# Nanobody variants against bacterial triosephosphate isomerase

The target was a bacterial triosephosphate isomerase.

Target sequence: MRRPLLVANWKMHKDRGEARVYADALRDALTDPELGAGEIVIAPPFTALETLAAALVGSPIALGAQDVSPEAEGAHTGEVSAPMLADLGCKYCIVGHSERRGQHGETSAQVSAKAGALLKAGLRPILCVGETQAQRAAGKTAEIVAEQLQVSLPRIDPPAAGNLVVAYEPIWAIGTGVTATPEQAQEVHALLRKHLRTVFGAEAEKVRLQYGGSVGPGNIQALMSQPDIDGALIGNASLTPETFGQIIANSYLENTSP

Starting nanobody, numbered sequentially rather than by an antibody scheme: QVQLQESGGGLVQAGGSLRLSCAASGRTSRSRIMGWFRQAPGKEREFVTAIAMAFDSSNYADSVKGRFTISRDNAKNTAYLQMNSLKPEDTAVYYCAGKSLLGRRFRSGYRYWGQGTQVTVSS

Computed backbone of the complex, before any changes:
Amino acid sequence: MRRPLLVANWKMHKDRGEARVYADALRDALTDPELGAGEIVIAPPFTALETLAAALVGSPIALGAQDVSPEAEGAHTGEVSAPMLADLGCKYCIVGHSERRGQHGETSAQVSAKAGALLKAGLRPILCVGETQAQRAAGKTAEIVAEQLQVSLPRIDPPAAGNLVVAYEPIWAIGTGVTATPEQAQEVHALLRKHLRTVFGAEAEKVRLQYGGSVGPGNIQALMSQPDIDGALIGNASLTPETFGQIIANSYLENTSP
Amino acid sequence: QVQLQESGGGLVQAGGSLRLSCAASGRTSRSRIMGWFRQAPGKEREFVTAIAMAFDSSNYADSVKGRFTISRDNAKNTAYLQMNSLKPEDTAVYYCAGKSLLGRRFRSGYRYWGQGTQVTVSS
């Protein structure tokens, strides 16, 4: 079945020293690499990627990036390519984050090109979709997220569908302490799964769907108990190793079977 | 690998308290979640509580919330279960169990088990 995926999106936080201290603390708490069930990712700013790559050697914690160029190389001053991220040891990369769509005018077509570049380089895109408060209040959520997903999807042969991750970001719930109920989140995650089935058939069941609204230690269990919530893309609550560690622990404490 | 040893069981009157201990030895890094299960005669083993040893996080069965408290002492690799306001329904063999933090959320999870300690609550 789907492997849980918890991603710490640091956004524009932490210099190299702060990143190293964080990584050491979290790695020490997760020193048993036994396996294989869930994935933990830290996505720092570009400036901290190499520092984290070194600090996380031998740990179960994977490295991710927060953005990428759709181009493999060339005259793109200021951009970072997917081959460059692969060289640093990144396994994941966020594309189409609401802050980039909203503040930088990033379009779903650009997101598709970025996701395609990541897949060509052997990385896994975390493709973000989500509606604004106005769109939700107008009853447009289903229409908006389906269109965003449809246009943002790169070409993927169905057997490779599991290399795609999709994050649902209800923009009204990002970083505010206000968040969707588990049922509200699941309703949208189920819609996204249905759309993925029209594209990938049975392979859509391999695509991990993350909740990217406000997530903390108190709500992660209820969110991940839903059938189509496979993890979280976590902002503010990921900025300390203690709070992120509590989110990790709480996601696994829910399993009460002997 | 990991060996778990419970202690602190016994006979107590309803309304009373007991404190159970679970000491882990061996490769204790592999038991990052430690928990308690109980089994009454003729019933299936049921979850009571668990704690993540590296983080300040715990989970409780509804039947024990507000009455039981789990805690840890990492220097001693020991989890403790403080049981207050005990009821005859709490009578059971209590088992300490352990698992890795990063185990699959939907698989039967606890891999290491103690021998159990009897708790009997008389009315």

All structures and outcomes here were predicted by computer, and none was measured in an experiment.

## CDR2 and CDR1 near the interface rim

The first variant was p.Ile51Glu in CDR2, where the isoleucine had grazed target Leu253. It underperformed in silico, and the starting nanobody remained the working design. The glutamate variant could not be placed reliably, perhaps because a charge disturbed a hydrophobic site.

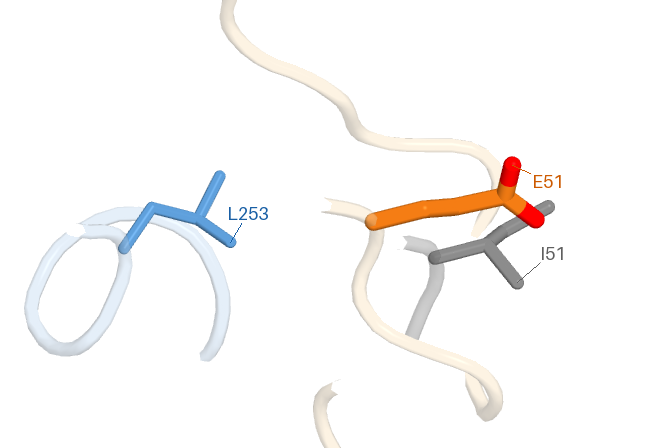
The p.Ile51Glu replacement beside target Leu253, with the old side chain gray, the new one orange and the target blue. Each close-up shows one of several predicted models, with close polar atoms joined by dashes; a bond that most other predictions lack is treated as absent in the text.

The neighboring Ala50, also in slight contact with target Leu253, underwent p.Ala50Val. Predicted affinity was far lower. No dependable binding mode emerged, suggesting little room for a branched side chain.

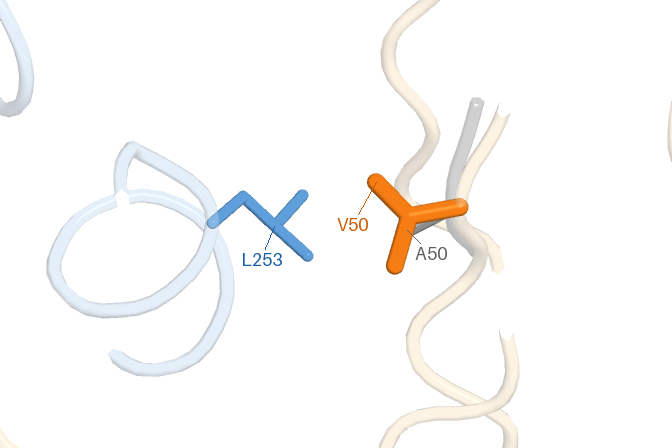
The p.Ala50Val replacement with target Leu253.

In CDR1, p.Arg30Glu reversed the charge of a residue with no consistent target partner. The variant scored level with the working design and was not kept. Glu30 rested against target Pro33, and the backbones of binder Leu102 and Gly103 hydrogen-bonded to target Asp32, without evident benefit.

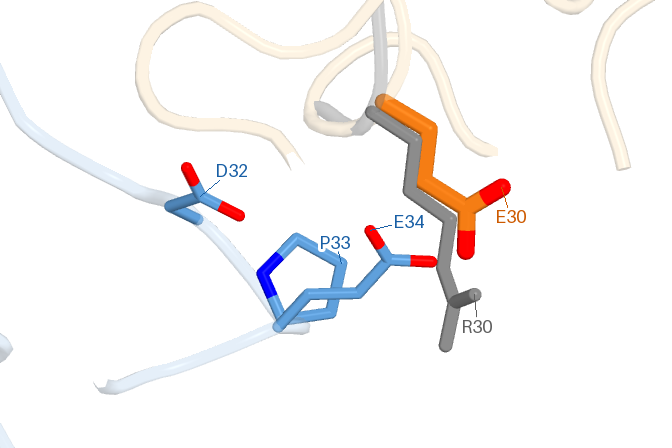
The p.Arg30Glu replacement with target Asp32, Pro33 and Glu34.

## The target's tail, helices and nearby loop

The replacement p.Tyr110Arg removed a CDR3 ring that had lain against Pro258, at the tip of the target's C-terminal tail. It was computed to be strongly unfavorable. The complex became uncertain, possibly because a flexible, charged chain could not supply the ring's packing.

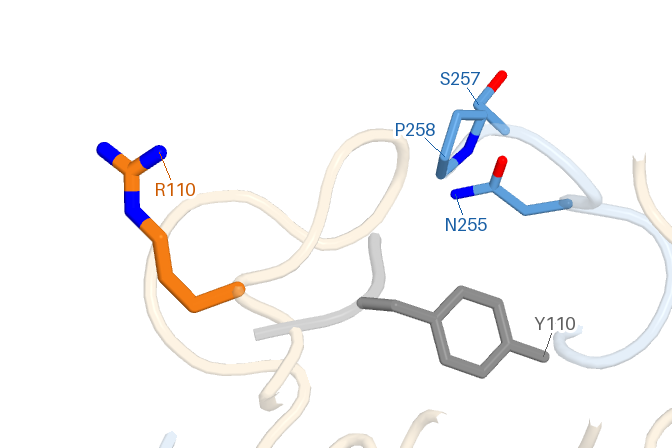
The p.Tyr110Arg replacement with target Asn255, Ser257 and Pro258.

In CDR2, p.Phe55Ile altered a residue nestled against the target's helical residues Leu26, Ala29, Gly245, Gln246 and Ala249. This variant was expected to be a much weaker binder. It had no trustworthy placement, hinting that the shallow patch needed a broad ring as well as hydrophobicity.

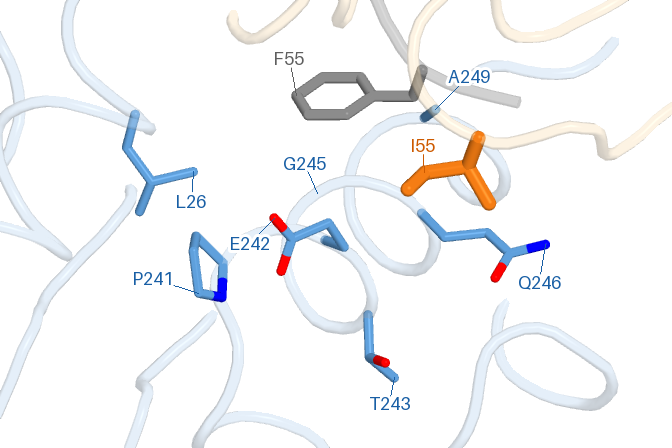
The p.Phe55Ile replacement near target Leu26, Gly245, Gln246 and Ala249.

The unengaged Arg30 was changed again with p.Arg30Asn. Predicted affinity was essentially unchanged, so arginine stayed. Asn30 brushed target Ala29, while binder Arg107 hydrogen-bonded to the backbone of target Met224. Position 30 appeared indifferent to charge.

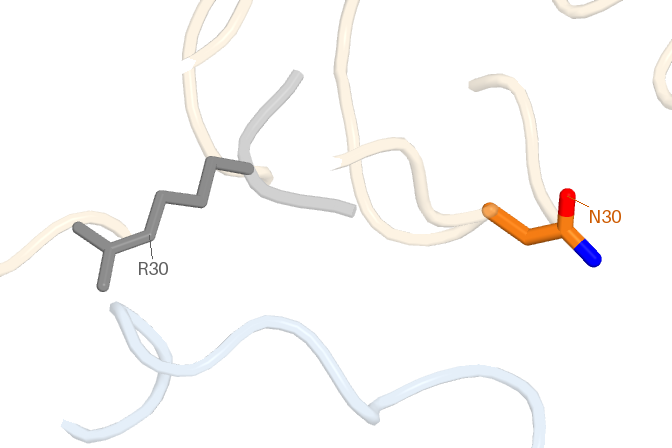
The p.Arg30Asn replacement, with no target residue near enough to draw.

One variant combined p.Arg32Tyr, p.Phe55Ile, p.Arg107Ala and p.Tyr112Ile. Arg32 and Tyr112 had skimmed target Asp32 and Glu34, respectively, Phe55 had covered the helical patch, and the Arg107 backbone had hydrogen-bonded to target Asn255. The combination scored far below the working design and gave no reliable complex. Since p.Phe55Ile had done likewise alone, the other replacements could not be judged.

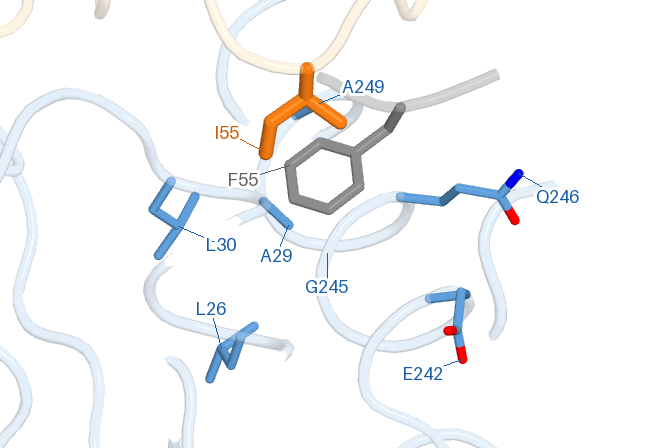
The p.Phe55Ile replacement in the combined variant, near target Leu26, Ala29, Gly245 and Ala249.

CDR3 residue Lys99, which only lightly met target Tyr252 and Asn255, received p.Lys99Trp. Predicted affinity fell sharply. The binding mode was unresolved, and a rigid, uncharged indole may have fitted poorly beside the tail.

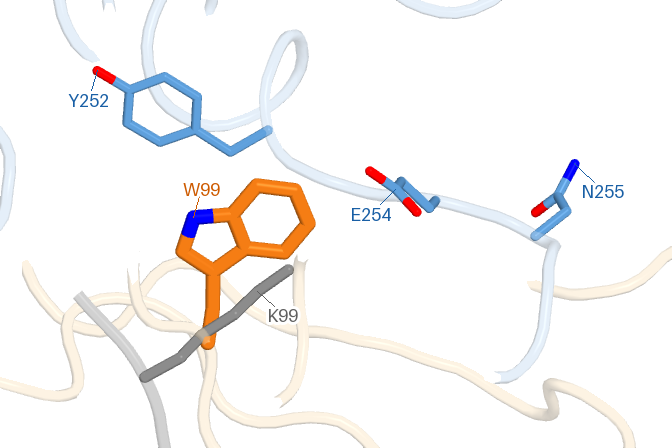
The p.Lys99Trp replacement with target Tyr252, Glu254 and Asn255.

With p.Phe55His, the phenyl ring on the helical patch became an imidazole. The variant underperformed by a wide margin in silico and could not be positioned with confidence. Histidine is aromatic but smaller and more polar, so this result and the isoleucine one suggested a need for a large, nonpolar ring.

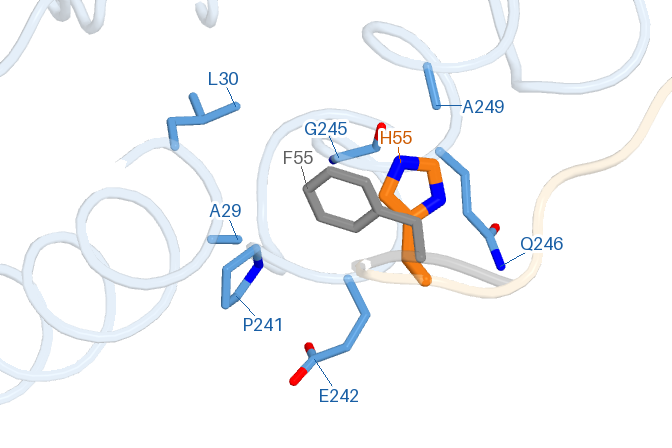
The p.Phe55His replacement near target Ala29, Leu30, Gly245 and Ala249.

## CDR3 along the tail backbone

The replacement p.Lys99Arg revisited the lysine loosely adjoining target Tyr252 and Asn255. It was computed to be favorable, and this variant became the working design. Arg99 hydrogen-bonded to the backbone of both residues, and binder Ser100 gained a hydrogen bond to target Asp32. The guanidinium group probably reached carbonyl oxygens that neither lysine nor tryptophan could engage well.

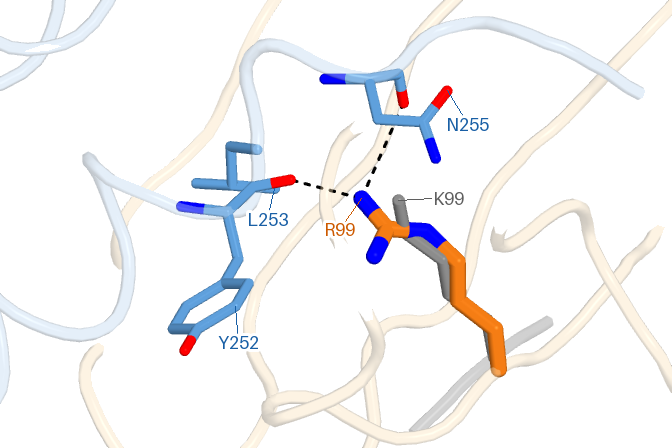
The p.Lys99Arg replacement with target Tyr252, Leu253 and Asn255.

Further along CDR3, p.Phe106Gly removed a side chain that had leaned on target Met1. The variant outperformed the working design in silico and replaced it. The Gly106 backbone hydrogen-bonded to target Glu254, which also met framework Phe47, and binder Arg32 engaged target Asp28 and Ala29. Binder Phe37 lost target Ser257 and Pro258, and binder Asn59 lost its bond to the target Leu253 backbone. Glycine's small size and flexibility may have let the tail settle differently.

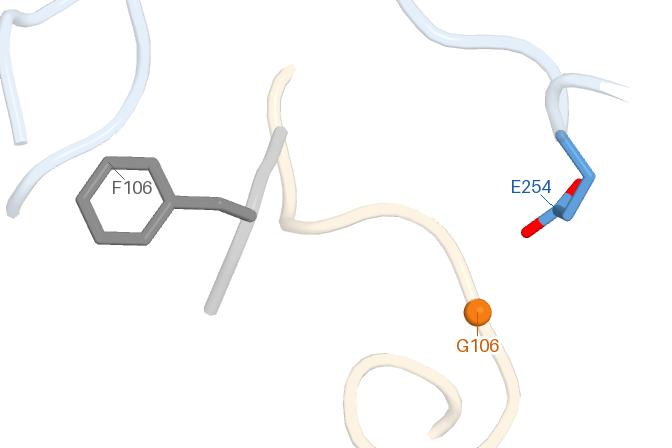
The p.Phe106Gly replacement with target Glu254.

## Contacts across the CDR loops

Another variant joined p.Arg27Ile, p.Ser29Asp, p.Ala54Thr and p.Asn59Gln. Arg27 had lacked a regular partner, Ser29 had grazed target Thr31 and Asp32, and Ala54 had sat against target Ala29. Asn59 had hydrogen-bonded to target Gln221, Thr256 and the Glu254 backbone. Predicted affinity was much lower, and the set was dropped. Ile27 stayed unengaged and Thr54 kept the Ala29 contact, but Asp29 lay near the like-charged target Asp32. Gln59 traded the asparagine's bonds for one to target Asn255 and contact with Leu253. Repulsion and the lost bonds were plausible causes, though neither was isolated.

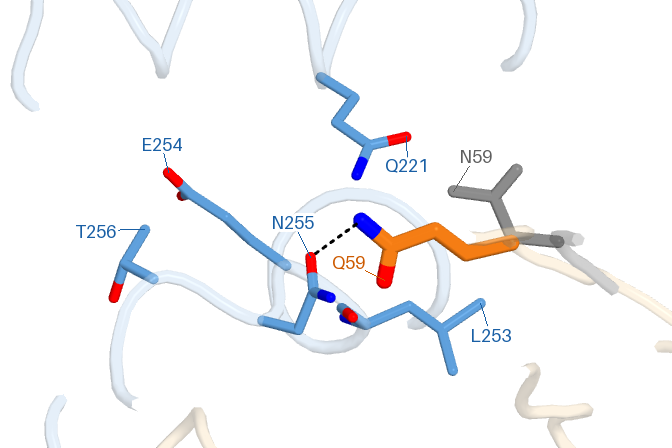
The p.Asn59Gln replacement with target Gln221 and Leu253 through Thr256.

The replacements p.Arg32Met, p.Ser57Ala, p.Gly103Ser and p.Arg105Lys were made together. Arg32 had touched target Ala29 and hydrogen-bonded to Thr31 and the Asp28 backbone. Ser57 had skimmed the target from Gln246 to Leu253, and Gly103 had brushed Glu34 and Tyr252. Arg105 had lain along target Tyr252 through Glu254, bonding to the Ser251 and Leu253 backbones. Expected to be a stronger binder, this variant became the working design. Lys105 kept those backbone bonds and added one to target Asn255, Ser103 pressed against Glu34, and Ala57 stayed peripheral. Met32 had no lasting contact, but binder Ser29 and Ser31 now hydrogen-bonded to target Thr31. These gains may have outweighed the lost contacts, although no single replacement could be credited.

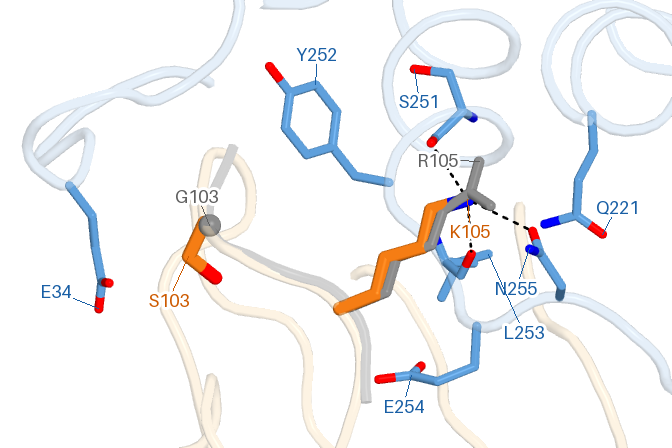
The p.Arg105Lys and p.Gly103Ser replacements with target Glu34 and Ser251 through Asn255.

A further variant carried p.Ser29Leu, p.Ser31Phe, p.Asn59Asp and p.Arg99Ser. Both serines had hydrogen-bonded to target Thr31, and Asn59 to Gln221 and the Glu254 backbone. Arg99 had bonded to the target Tyr252 backbone and formed a salt bridge with Glu254. The variant scored far below the working design and was discarded. No credible complex was obtained, possibly because so many hydrogen-bond donors vanished at once, but their separate effects were unknown.

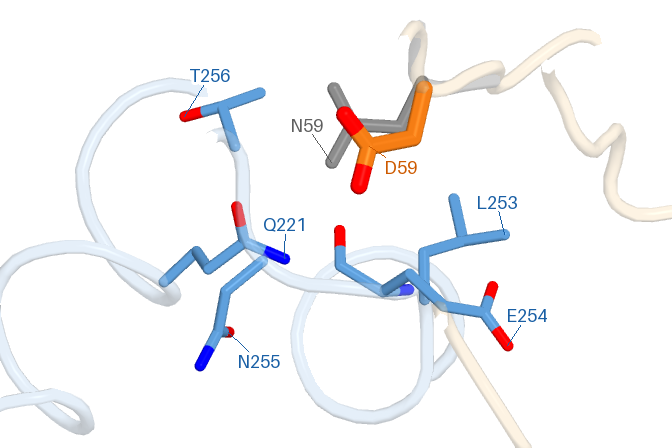
The p.Asn59Asp replacement with target Gln221 and Leu253 through Thr256.

## The interface as a whole

The best design carried p.Arg32Met, p.Ser57Ala, p.Lys99Arg, p.Gly103Ser, p.Arg105Lys and p.Phe106Gly. It was expected to be a much stronger binder than the starting nanobody, and its interface was modelled with confidence.

Its sequence: QVQLQESGGGLVQAGGSLRLSCAASGRTSRSMIMGWFRQAPGKEREFVTAIAMAFDASNYADSVKGRFTISRDNAKNTAYLQMNSLKPEDTAVYYCAGRSLLSRKGRSGYRYWGQGTQVTVSS

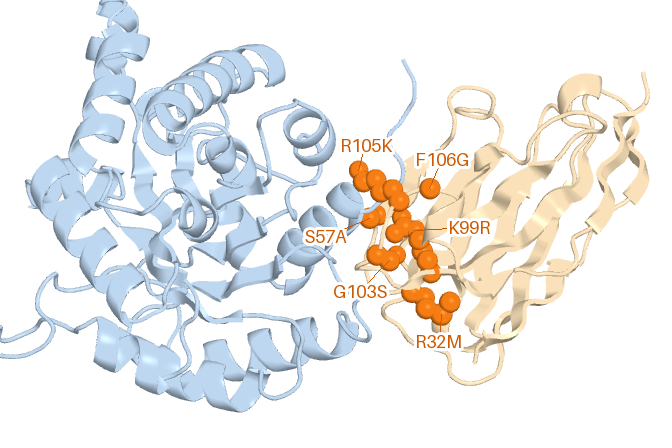
The whole complex, with the target pale blue, the binder pale orange and side chains that differ from the start as orange spheres.

The predictions favored a large, nonpolar ring at binder position 55, covering target Leu26, Ala29, Gly245 and Ala249, with binder Leu101 and Leu102 providing hydrophobic contact nearby. Along the target's tail, they favored hydrogen-bond donors and positive charge: arginine at 99, with glycine at 106 and tyrosine at 110, all engaging target Glu254. Support for Lys105 and Asn59 beside the tail, and for Ser29 and Ser31 beside target Thr31, came only from contacts and combined variants. Position 30 tolerated varied polar side chains.

The predictions argued against isoleucine or histidine at binder position 55, valine at 50, glutamate at 51, tryptophan at 99 and arginine at 110. More tentatively, they disfavored placing an acidic side chain beside target Asp32.